The target is a bacterial DNA-binding protein, or possibly one domain of it. The site lies mainly along a helix near its N-terminus and the loop that follows, with outlying patches at the start, middle and end of the chain.

The target sequence is: MTKADVVNIIANATGLTKVETEAVVNGFISTIRDALKEGNGIEIRGFGTFKVREKRPRVARNPRTGEKVNIPNKFVPIFKPSKELKNLVDNQHKRL

The binder is an antibody Fv, which starts as: VH: QVQLQESGPGLVKPSQTLSLTCSFSGFSDPYSLYALGWIRQPSGKGLEWLAYINFLDRIRYNPSLKSRLTISKDTSKNQVSLKITSVTAADTAVYFCARSELGVIIYWGQGTLVTVSS VL: DIQMTQSTSSLSASVGDRVTITCRASQRISVQLAWYQQKPGKAVKLLIYYASYLYSGVPSRFSGSGSGTDYTLTISSLQQEDFATYFCQQSYDGPWTFGQGTKLEIK

Modelled complex:
Amino acid sequence: MTKADVVNIIANATGLTKVETEAVVNGFISTIRDALKEGNGIEIRGFGTFKVREKRPRVARNPRTGEKVNIPNKFVPIFKPSKELKNLVDNQHKRL
Amino acid sequence: QVQLQESGPGLVKPSQTLSLTCSFSGFSDPYSLYALGWIRQPSGKGLEWLAYINFLDRIRYNPSLKSRLTISKDTSKNQVSLKITSVTAADTAVYFCARSELGVIIYWGQGTLVTVSS
Amino acid sequence: DIQMTQSTSSLSASVGDRVTITCRASQRISVQLAWYQQKPGKAVKLLIYYASYLYSGVPSRFSGSGSGTDYTLTISSLQQEDFATYFCQQSYDGPWTFGQGTKLEIK
């Protein structure tokens, strides 16, 4: 299922036009992206949290040469599912 | 557990108004994009959407019947109702209530037979 | 209105057969198509949604495929309990419409 499919499904369910629906879906995506870019999080109750996790800088050694290598810090976007979402998925698959 | 129970008159005379009520029970998802509505099936024939009302109270009627149909929802009672005016023998059918999510009918009632006869 | 056509109204088949039921839309409906099973005296059941997604609790012998205007429901090895009437339904545009049904009968 693609983004275009999601837009079509939501447009039909809401009665909005496909153009209006796409604008709303794009706005949701952009809001999340821009929040993460700025290091902020977005919590959606009952679903999960979008946030940035820092991988701290560290010093390692090149295993071939023994030379000190600085591995710089890294910031990664993550999604942390809520307990409700995790339980929903687990319960549904166990019921199968 | 989601349950749907149709309530209808069984027998209606021609030219009268057919009234149907459906009671829903079960869990609500705060992110649900649901619709509630009515489908009918005349004996030995296919299924036909009559009307649905979505979570924003936006209503769609079957265009061939829209002048005779009224759908309403009572959220406090978890009920949806349908009225069909000026019924004829062509309105004899099993009537199903239904709940959809994102255009997919997840829950169907068992159906209630309505016969239009003098 | 988008018309949904199931060209075959009745099929006869034996337990163990592979059965294919077709559905054609009068215009492109993306993948916004569902398949339902109806048996006398029983509630209608969802089988497949969004053309190919198997609904929870539906046996894996059921599968759906298709795109654009042409869609199929396949039962890979027919079981006794699969003798029923099968309907497709589009949800691409309102009013939502059904195919006329395909009755699957025991040979």
């Amino acid at each position: 299922m693609t983004k275009a499919d999601v837009v079509n499904i939501i447009a039909n369910a809401t009665g909005l036009t496909k153009v209006e629906t796409e604008a709303v879906v794009n706005g949701f995506i952009s809001t999340i992206r821009d929040a993460l870019k700025e290091g902020n999080g977005i919590e959606i109750r009952g679903f999960g949290t979008f946030k940035v996790r820092e991988k701290r800088p560290r010093v390692a050694r090149n295993p071939r040469t023994g030379e000190k290598v600085n591995i710089p810090n890294k910031f990664v976007p993550i999604f942390k599912p809520s307990k409700e979402l995790k339980n929903l998925v687990d319960n549904q698959h166990k019921r199968l | 557990q989601v349950q749907l129970q149709e309530s209808g008159p069984g027998l209606v005379k021609p030219s009268q108004t057919l009234s149907l009520t459906c009671s829903f029970s079960g869990f609500s998802d705060p992110y649900s994009l649901y619709a509630l509505g009515w489908i009918r099936q005349p004996s030995g024939k296919g299924l036909e959407w009559l009307a649905y009302i979505n979570f924003l109270d936006r209503i769609r009627y079957n265009p061939s019947l829209k002048s005779r149909l009224t759908i309403s929802k009572d959220t406090s009672k978890n009920q949806v109702s349908l009225k069909i005016t000026s019924v004829t023998a062509a309105d004899t059918a099993v009537y199903f209530c239904a709940r959809s999510e994102l255009g997919v009918i997840i829950y169907w009632g068992q159906g209630t037979l309505v016969t239009v006869s003098s | 209105d988008i018309q949904m056509t199931q060209s075959t109204s009745s099929l006869s088949a034996s337990v163990g057969d592979r059965v294919t039921i077709t559905c054609r839309a009068s215009q492109r409906i993306s993948v916004q198509l569902a398949w339902y099973q109806q048996k006398p005296g029983k509630a209608v059941k969802l089988l497949i949604y969004y053309a190919s997604y198997l609904y929870s609790g539906v046996p894996s012998r059921f599968s759906g495929s298709g795109s654009g205007t042409d869609y199929t429901l396949t039962i890979s090895s027919l079981q006794q309990e699969d003798f029923a009437t099968y309907f497709c339904q589009q949800s691409y545009d309102g009013p939502w419409t059904f195919g006329q049904g395909t009755k699957l009968e025991i040979k």

Numbering runs sequentially along each chain and follows no antibody scheme. Binder residues carry the prefix VH or VL, and those without one belong to the target. All structures and outcomes here come from computation, and none has been measured in an experiment. Each mutant is built on the best design so far, the incumbent, and compared with it.

Does VH L56->I / VL W96->Y weaken or strengthen the binder's predicted grip? In the starting design, VH L56 only grazes T14, while VL W96 hydrogen-bonds to N12.

Neither: the modelled grip is essentially unchanged, and the starting design stays. The isoleucine grazes T14 as the leucine does. The tyrosine only brushes N12, but VH Y52 gains a hydrogen bond to that residue's backbone, which may offset the one lost with the tryptophan.

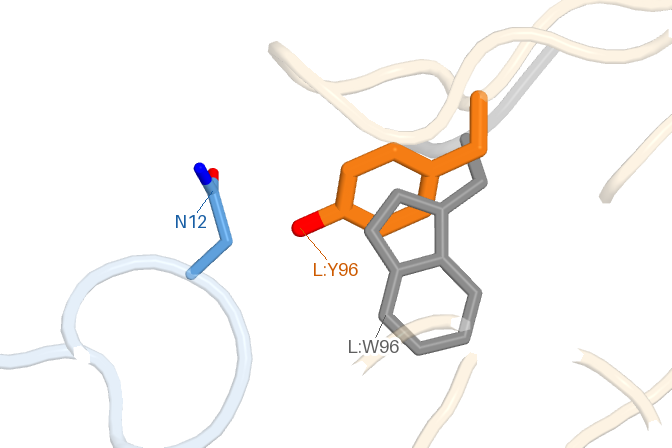
VL W96->Y beside target N12, with the old side chain gray, the new one orange and the target blue. Throughout, dashed lines are the polar contacts of just the one model drawn; the text goes by what most predictions agree on, which may be fewer bonds.

Would VH N54->F / VL V31->N be a step backward? VH N54 hydrogen-bonds to the backbone of A13 and T14, and VL V31 rests against D5.

Yes, predicted binding worsens, and the mutant is dropped. The phenylalanine lies against A13, T14 and G15, but its ring cannot replace the hydrogen bonds. Nearby, VH L33 gains contact with T14, and VH L56 and VH R58 with L16. The new asparagine finds no lasting partner, while VL S30 loses D5, VL Q32 loses N8 and VL Y53 loses M1. Extra packing around the loop apparently fails to repay these losses, though either substitution could be responsible.

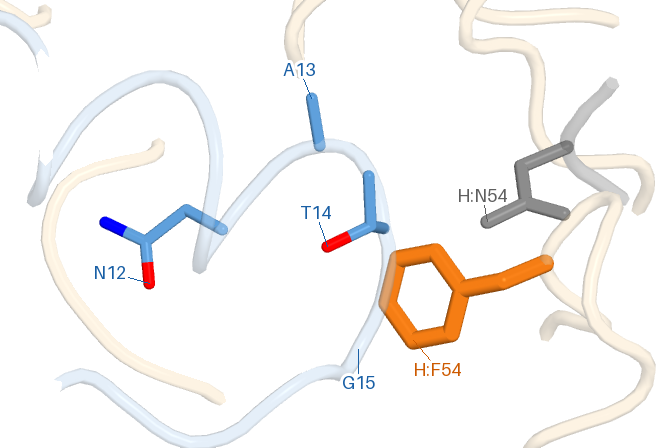
VH N54->F with target N12, A13, T14 and G15.

Good or bad for binding: VH R58->N / VL W96->H? VH R58 lies against G15 and hydrogen-bonds to its backbone, and VL W96 bonds to N12.

Neither good nor bad, by prediction, so the incumbent holds. The shorter asparagine bonds to the backbone of T14 instead, and the histidine makes no stable contact. Since mutants with tyrosine or histidine at VL 96 both hold level, the tryptophan's hydrogen bond looks dispensable.

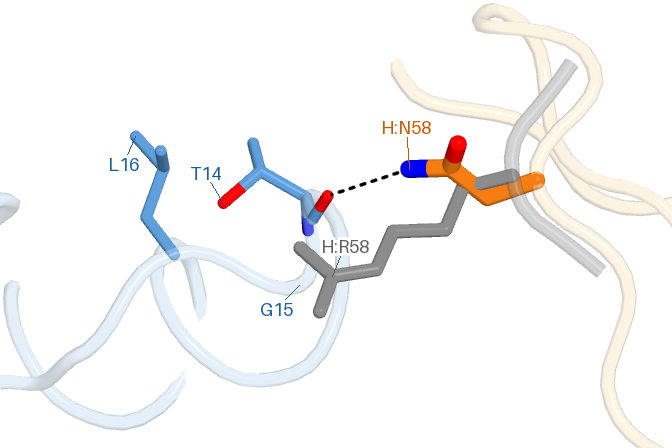
VH R58->N with target T14, G15 and L16.

How would you characterise the effect of VH Y31->E / VH F55->V? VH Y31 hydrogen-bonds to the backbone of R45, and VH F55 presses against T14.

Unfavourable: computed binding suffers, and neither substitution is kept. The mutant cannot be placed reliably on the target, so its contacts offer no explanation. Trading aromatic side chains for smaller ones may remove reach and surface that help seat the antibody.

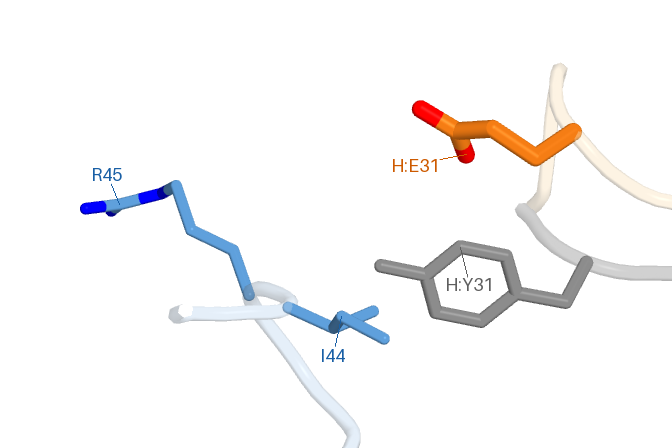
VH Y31->E with target I44 and R45.

How does VL S30->G / VL Y53->W rate: helps, hurts, or neutral? VL S30 hydrogen-bonds to D5, and VL Y53 leans on M1.

It helps predicted binding, and this mutant becomes the incumbent. Glycine gives up the bond to D5, while tryptophan keeps the contact with M1. A broader ring plausibly suits methionine's flexible, nonpolar side chain, but glycine could also let its loop settle differently, so the credit belongs to the pair.

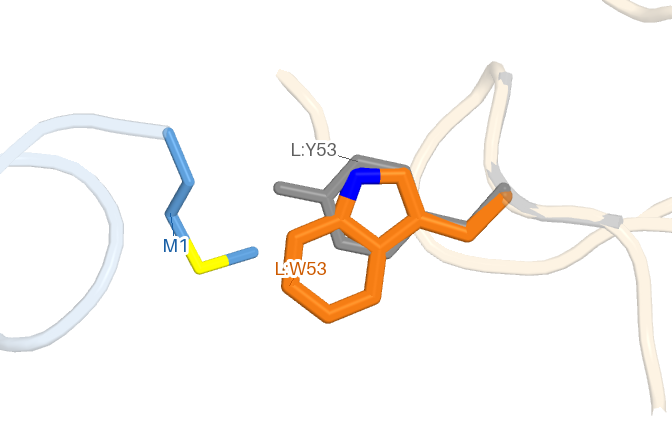
VL Y53->W with target M1.

Is the VH I106->K / VL I29->V mutant expected to keep, gain or lose binding? Neither isoleucine is in sustained contact with the target.

Likely to keep it, and the incumbent is unchanged. Neither replacement engages the target. VL Y92 gains a hydrogen bond to K18 without evident benefit, perhaps because water serves a lysine about as well.

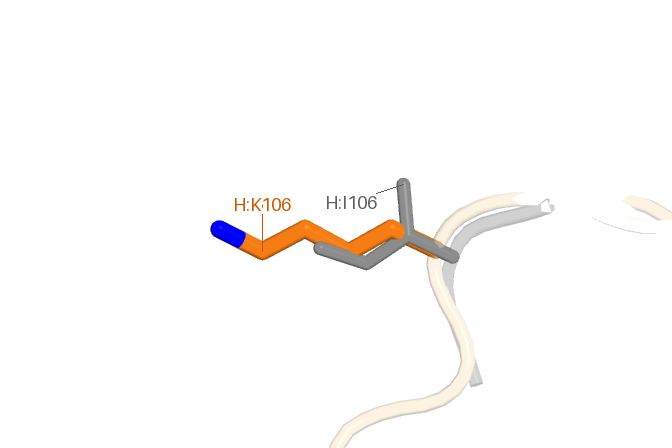
VH I106->K, with no target residue near enough to draw.

Does VH L36->E / VH G103->M weaken or strengthen the grip? Neither original residue, in CDR-H1 and CDR-H3 respectively, holds on to the target.

It strengthens the modelled grip, and both substitutions are carried forward. Methionine lies across N12 and A13, covering helix surface that glycine has no side chain to reach. VH L33 also settles against A13, and VL Q32 exchanges its packing against N8 for a hydrogen bond. Filling space over the helix is an attractive explanation, although the glutamate, which has no stable target contact, might contribute indirectly.

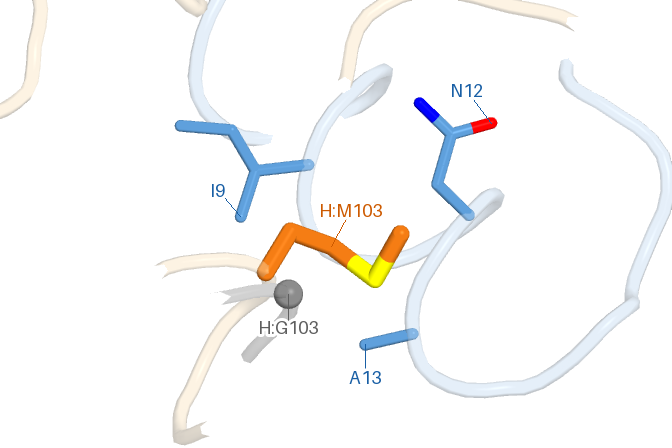
VH G103->M with target I9, N12 and A13.

Would VH L33->Y / VH R58->I be a step backward? In the incumbent, VH L33 sits against A13, and VH R58 hydrogen-bonds to the backbone of T14 and G15.

Yes, predicted binding worsens greatly, and the incumbent stays. The tyrosine meets T14 instead of A13, and the isoleucine, whose side chain cannot hydrogen-bond, merely skims T14. N12 loses its bond to the VL S91 backbone and gains one to VL Q32. The ring may be too bulky for the space beside A13, and the target loop loses a polar partner, but these costs cannot be separated.

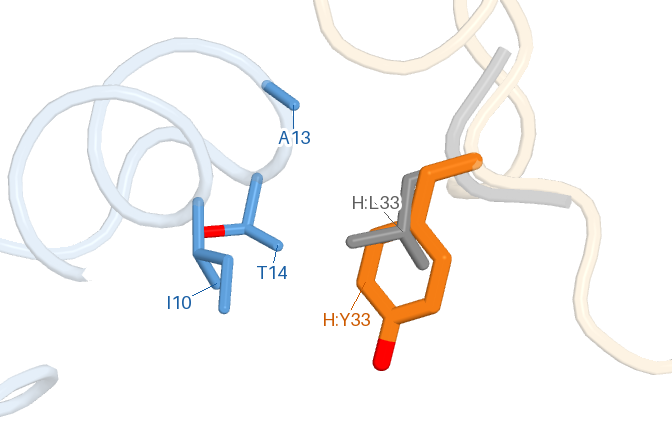
VH L33->Y with target I10, A13 and T14.

Good or bad for binding: VH L33->S / VH L102->D? These leucines make nonpolar contacts with A13 and I9, respectively.

Bad, by a large predicted margin, so the mutant is discarded. Serine scarcely reaches A13, and aspartate only grazes I9 and A13. Again N12 trades the VL S91 backbone for VL Q32. I9 and A13 lie a helical turn apart and form a hydrophobic patch, which small polar residues probably cover poorly. Placing a charge there may add the cost of stripping away its water.

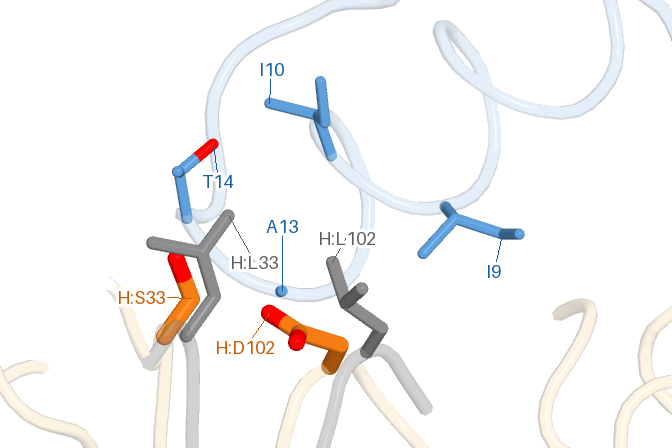
VH L33->S / VH L102->D with target I9, I10, A13 and T14.

What is the effect of VL A51->V on binding? This CDR-L2 alanine has no regular partner on the target.

Neutral: computed binding is about the same, and the alanine remains. Valine finds no partner either, and added packing of VH R58 against G15 makes no clear difference. The position seems to have room for a slightly larger side chain.

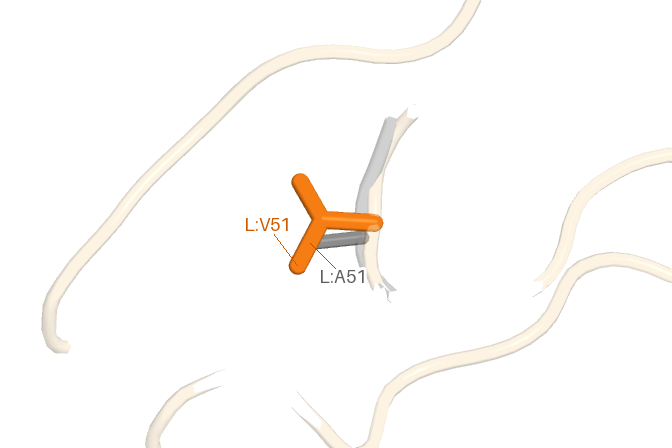
VL A51->V, with no target residue close enough to show.

Does VH Y31->V / VH M103->Q help, hurt, or make no difference? VH Y31 bonds to the R45 backbone, and VH M103 covers N12 and A13.

It hurts predicted binding and is not adopted. Valine, short and without a hydroxyl, loses R45, whereas glutamine still lies against N12 and A13. The missing hydrogen bond is the visible suspect, consistent with the earlier mutant carrying glutamate at VH 31. However, glutamine's polar tip may also suit A13 less well than methionine does.

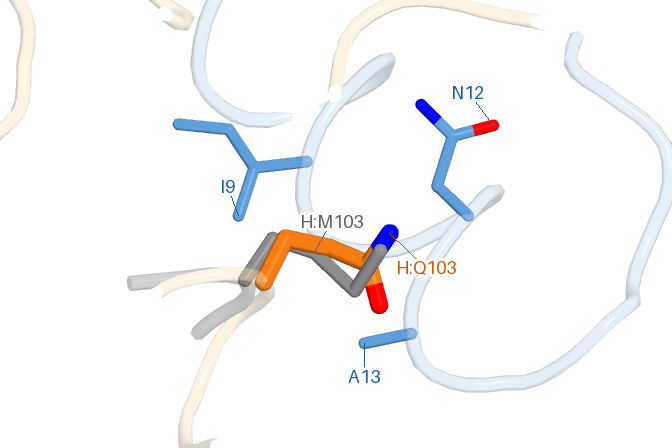
VH M103->Q with target I9, N12 and A13.

Should the VL P95->L mutant keep, gain or lose binding? The proline sits in CDR-L3 without a persistent target contact.

It is expected to gain binding, and it becomes the incumbent. Leucine does not engage the target either, but the backbone of nearby VL Y92 gains a hydrogen bond to N8, while VH R58 loses its bond to T14. This lone substitution earns the credit, apparently by an indirect route: removing proline's constraint may let the loop fit the helix better.

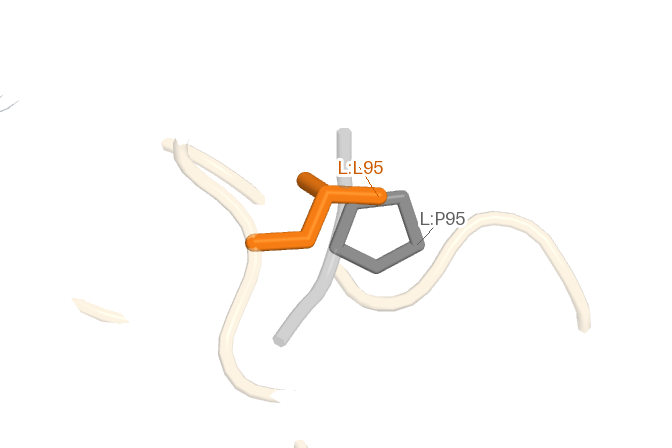
VL P95->L, with no target residue within drawing range.

Is the grip weakened or strengthened by VL V31->Y / VL G94->N? VL V31 rests on D5, and VL G94 just brushes N12.

The predicted grip weakens, so the incumbent stands. Tyrosine keeps contact with D5 and asparagine packs against N12, but VL Q32 loses both its hydrogen bond to N8 and its contact with I9. The VL Y92 backbone also lets go of N8. One or both larger side chains probably crowd these neighbours away from the helix.

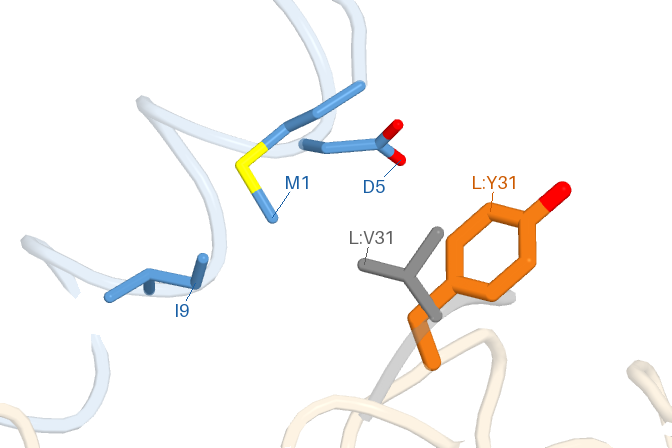
VL V31->Y with target M1, D5 and I9.

Would VH N54->H set this binder back? The asparagine hydrogen-bonds to the backbone of A13 and T14, where the helix ends.

Yes, modelled binding worsens, and asparagine is retained. Histidine packs against T14 and still bonds to its backbone, but loses A13. A compact amide seems to match this backbone geometry better than a ring does, which also fits the earlier phenylalanine mutant.

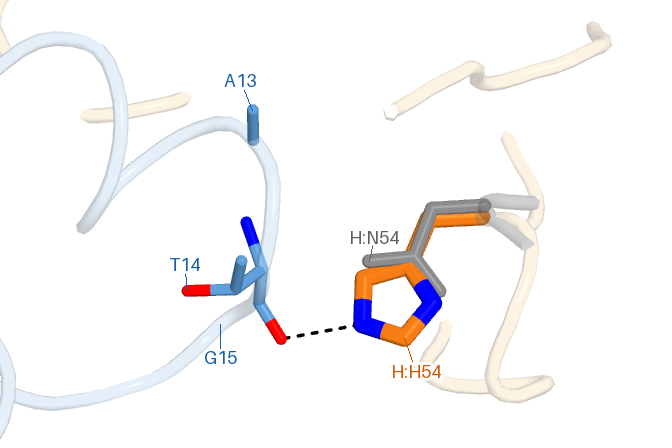
VH N54->H with target A13, T14 and G15.

Good or bad for binding: VL A51->T / VL L95->T? Neither current residue touches the target consistently.

Neither good nor bad in the prediction, and the incumbent stays. Both threonines also lack stable contacts. VL 51 again seems tolerant, and the result suggests that the earlier gain at VL 95 owes more to removing proline than to adding leucine.

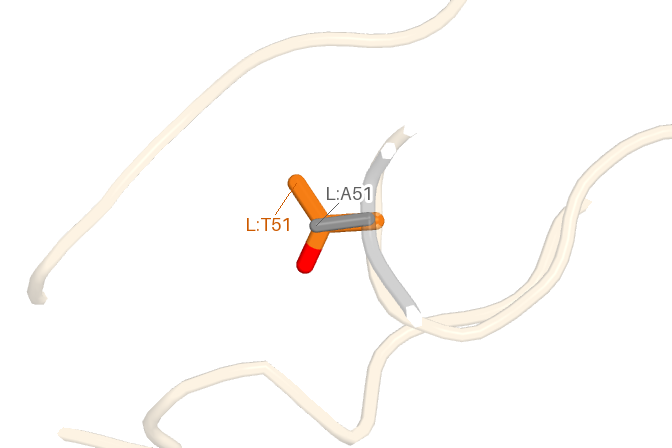
VL A51->T, with no target residue near enough to appear.

The best design overall is the mutant that introduces VL P95->L. It carries VH L36->E / VH G103->M / VL S30->G / VL Y53->W / VL P95->L, has a confidently modelled interface, and is predicted to bind far better than the starting design.

Its sequence is: VH: QVQLQESGPGLVKPSQTLSLTCSFSGFSDPYSLYAEGWIRQPSGKGLEWLAYINFLDRIRYNPSLKSRLTISKDTSKNQVSLKITSVTAADTAVYFCARSELMVIIYWGQGTLVTVSS VL: DIQMTQSTSSLSASVGDRVTITCRASQRIGVQLAWYQQKPGKAVKLLIYYASWLYSGVPSRFSGSGSGTDYTLTISSLQQEDFATYFCQQSYDGLWTFGQGTKLEIK

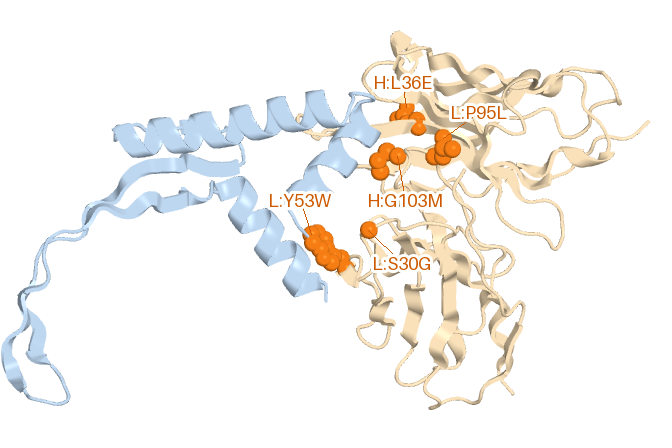
The whole final complex, with the target pale blue, the binder pale orange and side chains that differ from the start as orange spheres.

Against this target, the predictions favour nonpolar cover on the helix, surrounded by well-placed hydrogen bonds. VH L102 and VL Y50 cover I9, VH M103 spans N12 and A13, and VH F55 meets T14, while the aromatic rings of VL Y50 and VL W53 lie against M1. Among polar contacts, the best-supported choice is asparagine at VH 54, facing the backbone of A13 and T14. VH Y31 and VH R58 reach the backbone of R45 and G15, respectively. VL Q32 bonds to N8, the VL Y92 backbone to N8 and N12, and VL S56 to Q92 and R95.

The predictions also favour leucine at VH 33, valine at VL 31, and leucine or threonine over proline at VL 95. They argue against rings at VH 54, short replacements for VH Y31, small polar or charged residues over I9 and A13, and added bulk that disturbs the bonds to N8. Most of these preferences rest on paired substitutions, so those tested alone, at VH 54 and VL 95, are the firmest.